# A nanobody against a Daejeonella response regulator receiver domain-containing protein

Target sequence: MIPVLCINDNSINLFVQKRLLLQSGITDSVITAADGQEALDYYAKLKKTPGTNYPRLVLLDIHMPKVDGWEFLDKFSELYLPSFDETSVIINSFTVDENEINKAKSYPVIVDFVTSQLTADYFRKLALPGMQDKVV

Starting nanobody, numbered sequentially along the chain: EVQLVESGGGLVQAGGSLRLSCAASGFTVSNSRATWYRQAPGKEREWVAAISSKGNTEYADSVKGRFTISRDNSKNTVYLQMNSLKPEDTAVYYCNVQVYYSLLFYYDYWGQGTQVTVSS

Modelled complex:
């Protein structure tokens, strides 16, 4: 089963995202990271074991301490995306402005930007044929 | 009918080369992840090489620098070029193709395998 990675500094948000993903039935494997640095460390470890299944979907919060969502995206795109190029990122953040939405358009890896609560039905729609396209 | 067929295996001397082919019919390989696995007698299936839907390639350490995976969309075929073959490369080689239809879901296709035997 293809894993999903959830990156969020709020443990309640991680719990809710994990529950929604499992409830949706699109995956049975959810990996969590509490900030951008933990997520980068995960990919560094993963890169050492080629052929290991990797997350095709990443749920990313922007506003996190240490390595925020933008720093994660920049480093991931430079260091890890060439090895993990079937990865898609969905930003889920409640406190964003228009500049951040426009900034997201410059990242081809970002397929959606969601400023509201995600639902199990949202994830089920991602499993429908033809939903590989960027929706942002 | 949907089919993957491997070919190009055979007997070869150590240091020699073979090119394996994995030909698809009933679907296209252009939007797919293709992977070669191998299985020696009495051993578990081992991941060998992969080419992503976007063309990125990865190799197991044991074959890096000797094997090259590629995809030819015009022939709807995935290849494994195997150079500097060693007796340890003796195995049945299997082609797997995953054709994505959404972000997380794909159709999963397997060939029947082709034997590679490397003699010393």
């Amino acid at each position: 089963m293809i894993p999903v990675l959830c990156i969020n500094d709020n443990s309640i948000n991680l719990f809710v995202q994990k529950r929604l993903l499992l409830q949706s039935g699109i995956t049975d494997s959810v990996i969590t990271a509490a900030d951008g640095q933990e997520a980068l460390d995960y990919y560094a470890k993963l890169k050492k074991t080629p052929g290991t299944n990797y997350p095709r979907l990443v749920l990313l919060d922007i506003h996190m301490p240490k390595v925020d969502g933008w720093e994660f995206l920049d480093k991931f795109s430079e260091l890890y995306l060439p090895s993990f190029d079937e990865t898609s990122v969905i930003i889920n953040s409640f406190t964003v402005d228009e500049n951040e939405i426009n900034k997201a358009k410059s990242y081809p890896v970002i397929v959606d930007f969601v400023t509201s609560q995600l639902t199990a039905d949202y994830f089920r729609k991602l499993a429908l044929p033809g939903m590989q396209d960027k929706v942002v | 009918e949907v089919q993957l067929v491997e070919s190009g295996g055979g007997l070869v001397q150590a240091g020699g080369s073979l090119r394996l082919s994995c030909a698809a019919s009933g679907f296209t390989v252009s939007n797919s992840r293709a992977t070669w696995y191998r299985q020696a007698p009495g051993k578990e299936r081992e991941w060998v090489a992969a080419i992503s839907s976007k063309g990125n390639t990865e190799y197991a350490d044991s074959v890096k620098g000797r094997f090259t995976i590629s995809r030819d969309n015009s022939k709807n075929t995935v290849y494994l070029q195997m150079n500097s073959l060693k007796p340890e490369d003796t195995a049945v080689y299997y082609c797997n193709v995953q054709v994505y239809y959404s972000l997380l879901f794909y159709y999963d296709y397997w060939g029947q395998g082709t034997q590679v035997t490397v003699s010393s």

All structures and outcomes here are computed predictions, and none comes from an assay.

## CDR1, CDR2 and the tip of CDR3

The first candidate, R33->N + F105->L, is predicted to bind far worse than the starting design, and the model cannot place it reliably. In the parent, CDR1's R33 forms a salt bridge with target E86, despite lying near the like-charged target R56, while CDR3's F105 rests against target I26 and A127. Asparagine is too short and neutral to reproduce that bridge, a plausible cost, although the smaller leucine may also contribute.

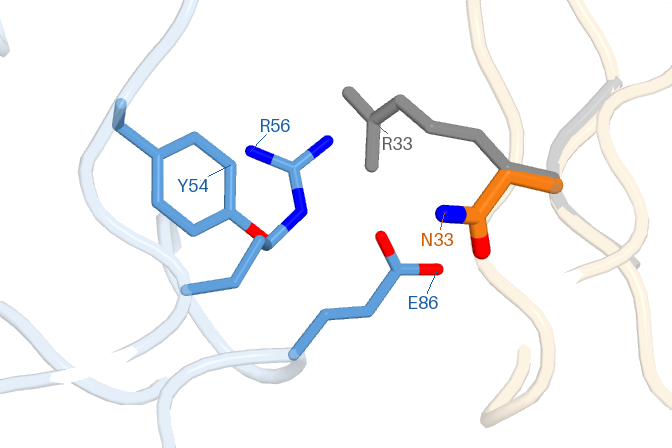
R33->N overlaid on the parent's pose near target Y54, R56 and E86, with the old side chain gray, the new one orange and target residues blue. Dashes in these pictures mark polar contacts in a single prediction; some don't hold up in repeat predictions, and the text doesn't count them.

With E58->L + F105->P, predicted affinity increases. In CDR2, E58 only grazed target P50, G51 and S83; leucine settles against P50 and S83, putting a nonpolar side chain by a proline ring. Binder P105 trades the phenylalanine's partners for target I2 and R56. Elsewhere, binder Q98 gains a hydrogen bond to target R56 and binder L103 reaches target V111, while binder L104 and Y106 lose target L57 and I2, respectively. Either replacement could be responsible, and both pass into the new parent.

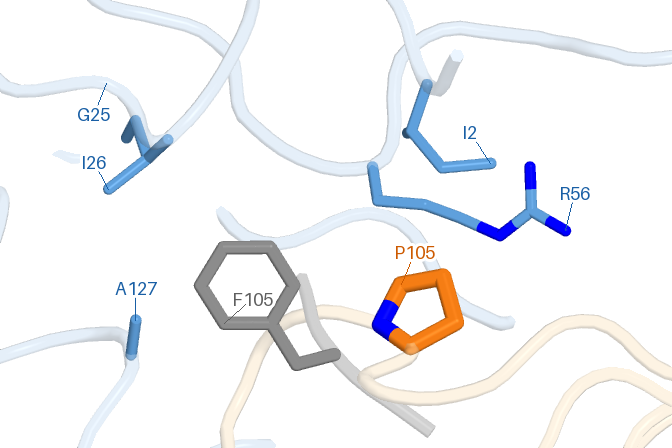
F105->P with target I2, I26, R56 and A127.

## CDR2 and CDR3 along target D85, E86 and A127

S52->I + S102->N is predicted to bind far worse, with no dependable binding mode. Both binder serines make hydrogen bonds in the parent: S52 to target D85, while also touching E86, and S102 to the backbone of target A127. Isoleucine has no donor to offer, and asparagine would hold its own farther out, so either site could suffer.

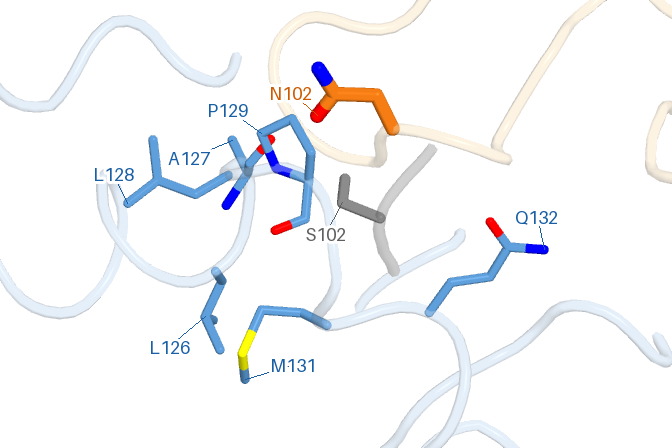
S102->N overlaid on the parent's pose beside target L126, A127 and L128.

Predicted affinity decreases sharply for L58->Y + L103->P, and the complex is too uncertain to interpret. The parent's L58 lies against target P50 and S83, and its L103 against target V111, M131 and V135. Tyrosine may be too bulky for the first site, while proline shortens a hydrophobic side chain and constrains the CDR3 backbone.

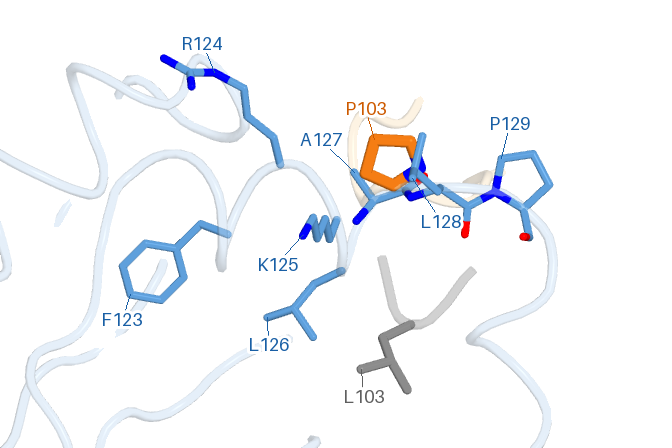
L103->P overlaid on the parent's pose near target L126, A127 and L128.

The candidate S52->A + L104->F is also predicted to bind much worse and finds no convincing placement. Alanine removes the binder hydroxyl that bonds to target D85. Phenylalanine brings a broad, rigid ring to where the parent's L104 fits against target I26 and R56. A lost bond, crowding or both could explain the result.

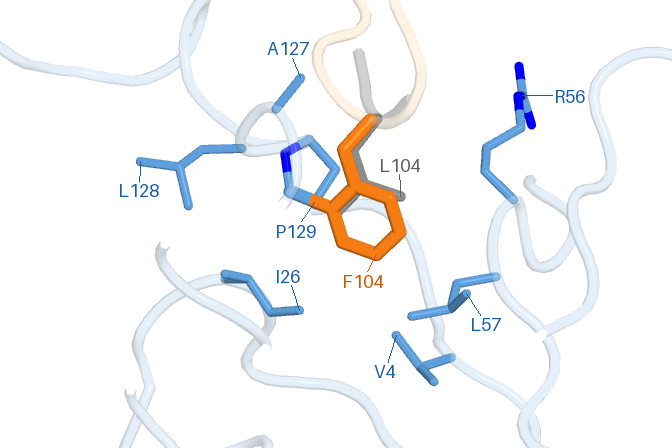
L104->F with target I26, R56, L57 and A127.

For L103->P + Y107->A, the model predicts far worse binding and cannot settle on a complex. Binder Y107 has no consistent contact with the target, so suspicion falls on losing binder L103 from target V111, M131 and V135. Still, the tyrosine might support the loop's shape.

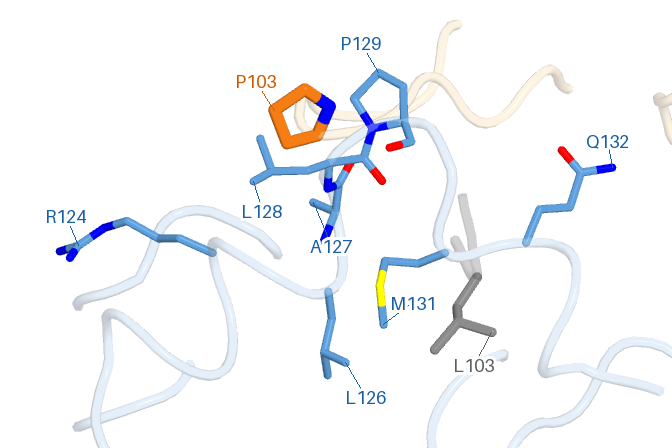
L103->P overlaid on the parent's pose near target L126, A127 and M131.

S102->E + Y106->M brings a large decrease in predicted affinity, again without a trustworthy pose. The parent's S102 bonds to the backbone of target A127, which its Y106 only brushes. A long, negatively charged glutamate seems a poor substitute for a small hydroxyl so near the target's main chain, though the methionine's effect is not separated.

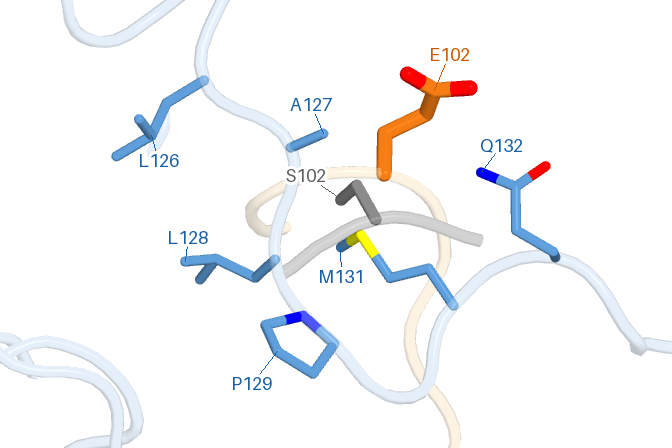
S102->E with target L126, A127, L128 and P129.

Combining A50->P + S52->Y gives a candidate predicted to bind far worse, whose position on the target is unresolved. Binder A50 makes only glancing contact with target G51, but proline could distort the strand leading into CDR2. Tyrosine keeps a hydroxyl at binder position 52, yet probably carries it too far out to reproduce serine's bond to target D85.

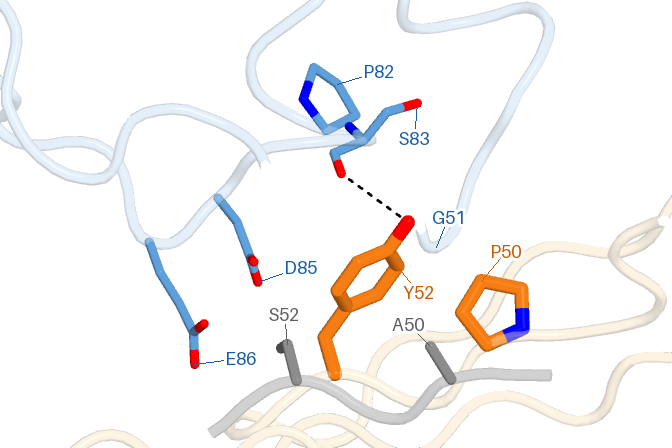
A50->P + S52->Y with target G51, S83, D85 and E86.

Predicted affinity decreases steeply with S53->K + Q98->Y, and here the new contacts can be read. Binder K53 keeps the backbone hydrogen bond to target E86, but loses serine's side-chain bond and close fit, and forms no salt bridge in return. Binder Y98 gives up glutamine's bond to target R56 and scarcely reaches target N53. The backbone bond between binder Y101 and target G130 also goes. These sites appear to depend on well-placed polar groups that the larger residues fail to supply.

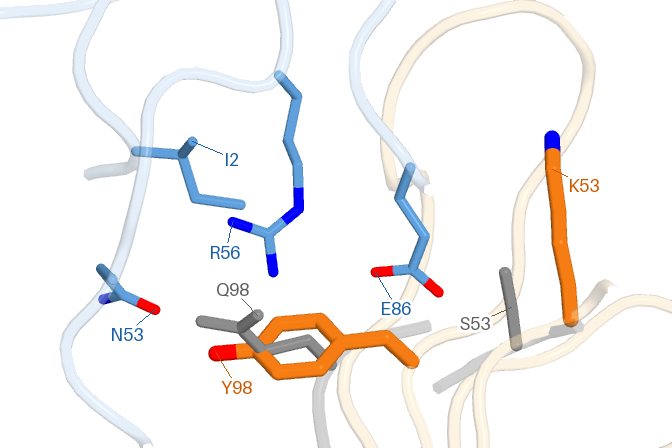
S53->K + Q98->Y with target I2, N53, R56 and E86.

## The CDR3 loop between target I2, I26, R56 and A127

The single replacement L104->I is predicted to bind better. The binder's isoleucine keeps leucine's contacts with target I26 and R56 and adds A127. The two side chains are the same size, so the gain probably comes from shape, with branching nearer the backbone suiting this largely nonpolar site. Predicted affinity increases even though binder Y101 loses its backbone bond to target G130, and this candidate becomes the parent.

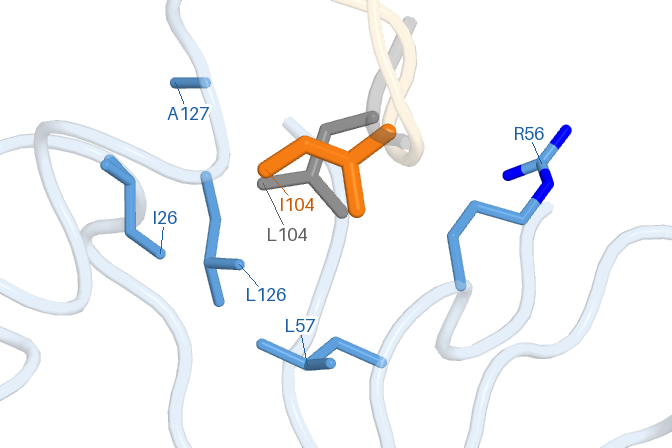
L104->I with target I26, R56, L126 and A127.

With S102->N + L103->P, predicted binding is far worse. The nanobody shifts: its N102 bonds to target S88 and Q132, where serine bonded to the backbone of L126 and A127, and its P103 meets target R56 and L57, where leucine met V111. Binder R33 gains a bond to the backbone of target P50, and binder Y106 reaches target M1 and I2. However, binder Y100 and I104 lose their interactions with target R56, and binder S52 no longer nestles against target E86. The new contacts apparently cannot make up for those displaced.

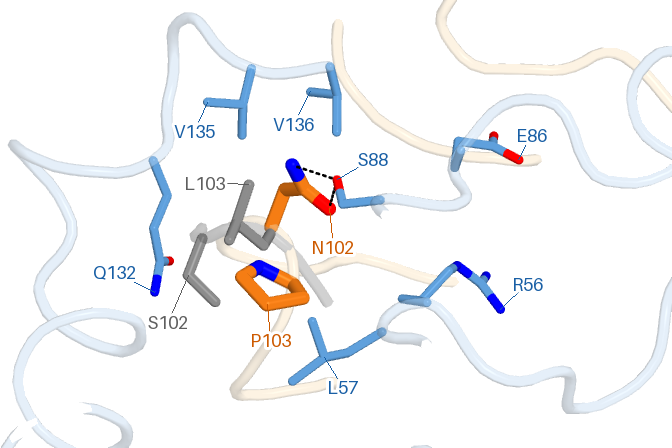
S102->N + L103->P, with the old binder overlaid on the new pose, near target R56, L57, S88 and Q132.

K54->R + S102->G increases predicted affinity. In CDR2, arginine keeps lysine's hydrogen bond to the backbone of target D85, though not its close packing there. In CDR3, serine's bonds to the backbone of target L126 and A127 give way to a main-chain bond between binder G102 and target A127. Glycine may let the loop lie closer, which would fit the poor showing of candidates with asparagine or glutamate here, but its share is not isolated. Both replacements are carried forward.

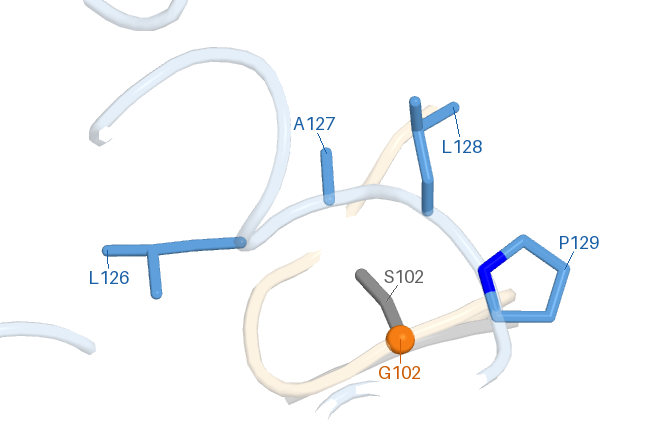
S102->G with target L126, A127, L128 and P129.

On its own, P105->W is predicted to bind far worse. Binder P105 sat against target I2 and R56; tryptophan instead lies on I26 and A127 and bonds to the A127 backbone. The pose moves, bringing binder Y100, L103 and Y106 against target R56, L126 and I2, respectively. Meanwhile binder R33 leaves target Y54, binder L58 leaves target P50, and binder Q98 loses its packing with target I2. The large ring seems to gain local contact at the expense of the whole nanobody's seating.

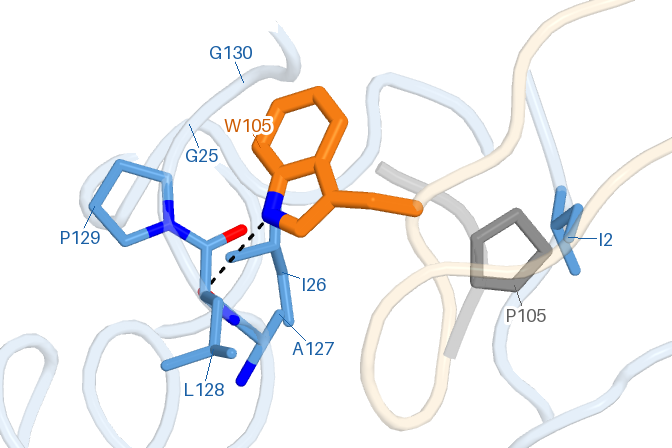
P105->W with target I2, I26, A127 and L128.

## Binder residues around target R56 and E86

A large decrease in predicted affinity follows S52->P + Y100->P, and no credible complex emerges. The parent's Y100 hydrogen-bonds to both target R56 and E86, and its S52 to target D85. Proline can make none of these side-chain bonds and may reshape either loop, so the cause cannot be narrowed to one site.

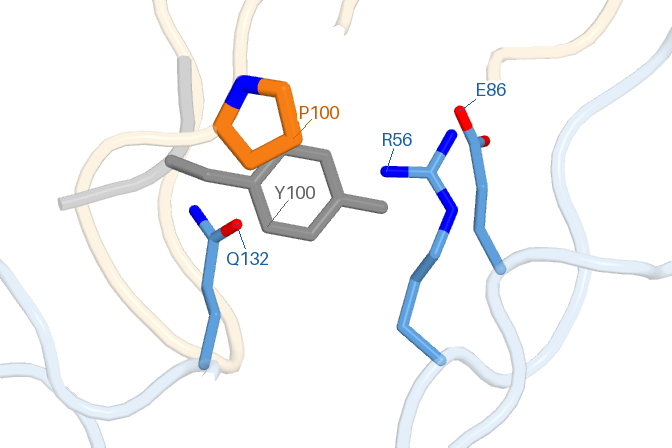
Y100->P with target R56, E86 and Q132.

The candidate I104->V + P105->A is predicted to bind much worse. Binder V104 keeps target I26 and picks up L57, but loses isoleucine's contacts with R56, L126 and A127. Binder A105 loses target I2 and only skims R56. As the pose shifts, binder Y100 leans on target R56 and binder Y106 on target M1 and I2, while binder R33, W47 and L58 part from target Y54, T52 and P50, respectively. Smaller side chains and a looser loop probably fill this site less well.

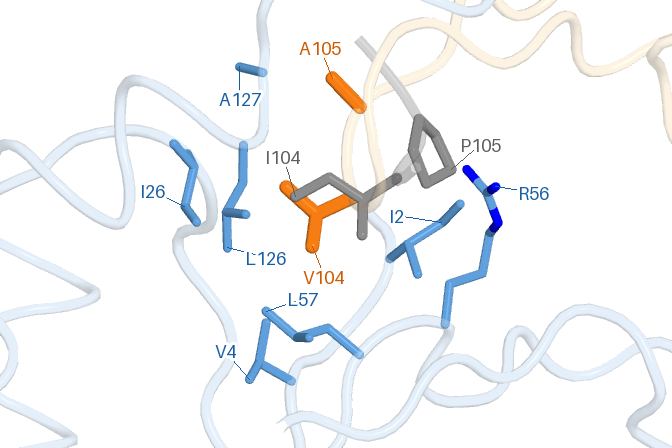
I104->V + P105->A with target I2, I26, R56, L57 and A127.

## What the target wants from a binder

The best design overall carries K54->R + E58->L + S102->G + L104->I + P105->P in place of the original F105, that is, proline at 105. It is predicted to bind far better than the start, with a confidently modelled interface.

Final nanobody: EVQLVESGGGLVQAGGSLRLSCAASGFTVSNSRATWYRQAPGKEREWVAAISSRGNTLYADSVKGRFTISRDNSKNTVYLQMNSLKPEDTAVYYCNVQVYYGLIPYYDYWGQGTQVTVSS

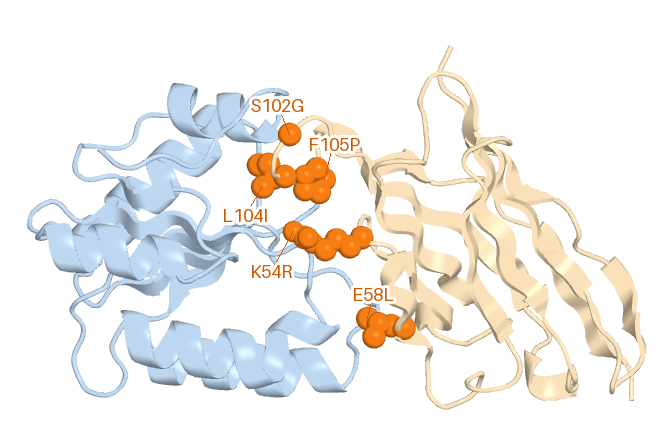
The whole final complex, with the target pale blue, the binder pale orange and side chains that differ from the start as orange spheres.

At the acidic target pair D85 and E86, the predictions favor precisely placed hydrogen-bond donors and a positive charge. Binder S52, R54 and N56 bond to D85, while binder R33, Y100 and the S53 backbone engage E86. Binder Q98 and Y100 also bond to target R56. Beside these, the target loop around P50 takes hydrophobic side chains, binder W47 and L58.

At the CDR3 tip, the predictions favor a close, nonpolar fit. Binder G102 and L103 pair their backbones with target A127 and L126, and the leucine side chain reaches target V111 and M131. Binder I104 fits among target I26, R56, L126 and A127, with binder P105 against target I2 and R56. Of these, only isoleucine's benefit is shown in isolation.

The predictions argue most directly against tryptophan at binder position 105. Every candidate that replaces binder S52, enlarges position 102 or puts proline at 103 is also predicted to bind far worse, as are those that disturb binder R33, Q98 or Y100, or put phenylalanine or valine at 104. Each of these comes with a second replacement, so they are cautions rather than isolated effects.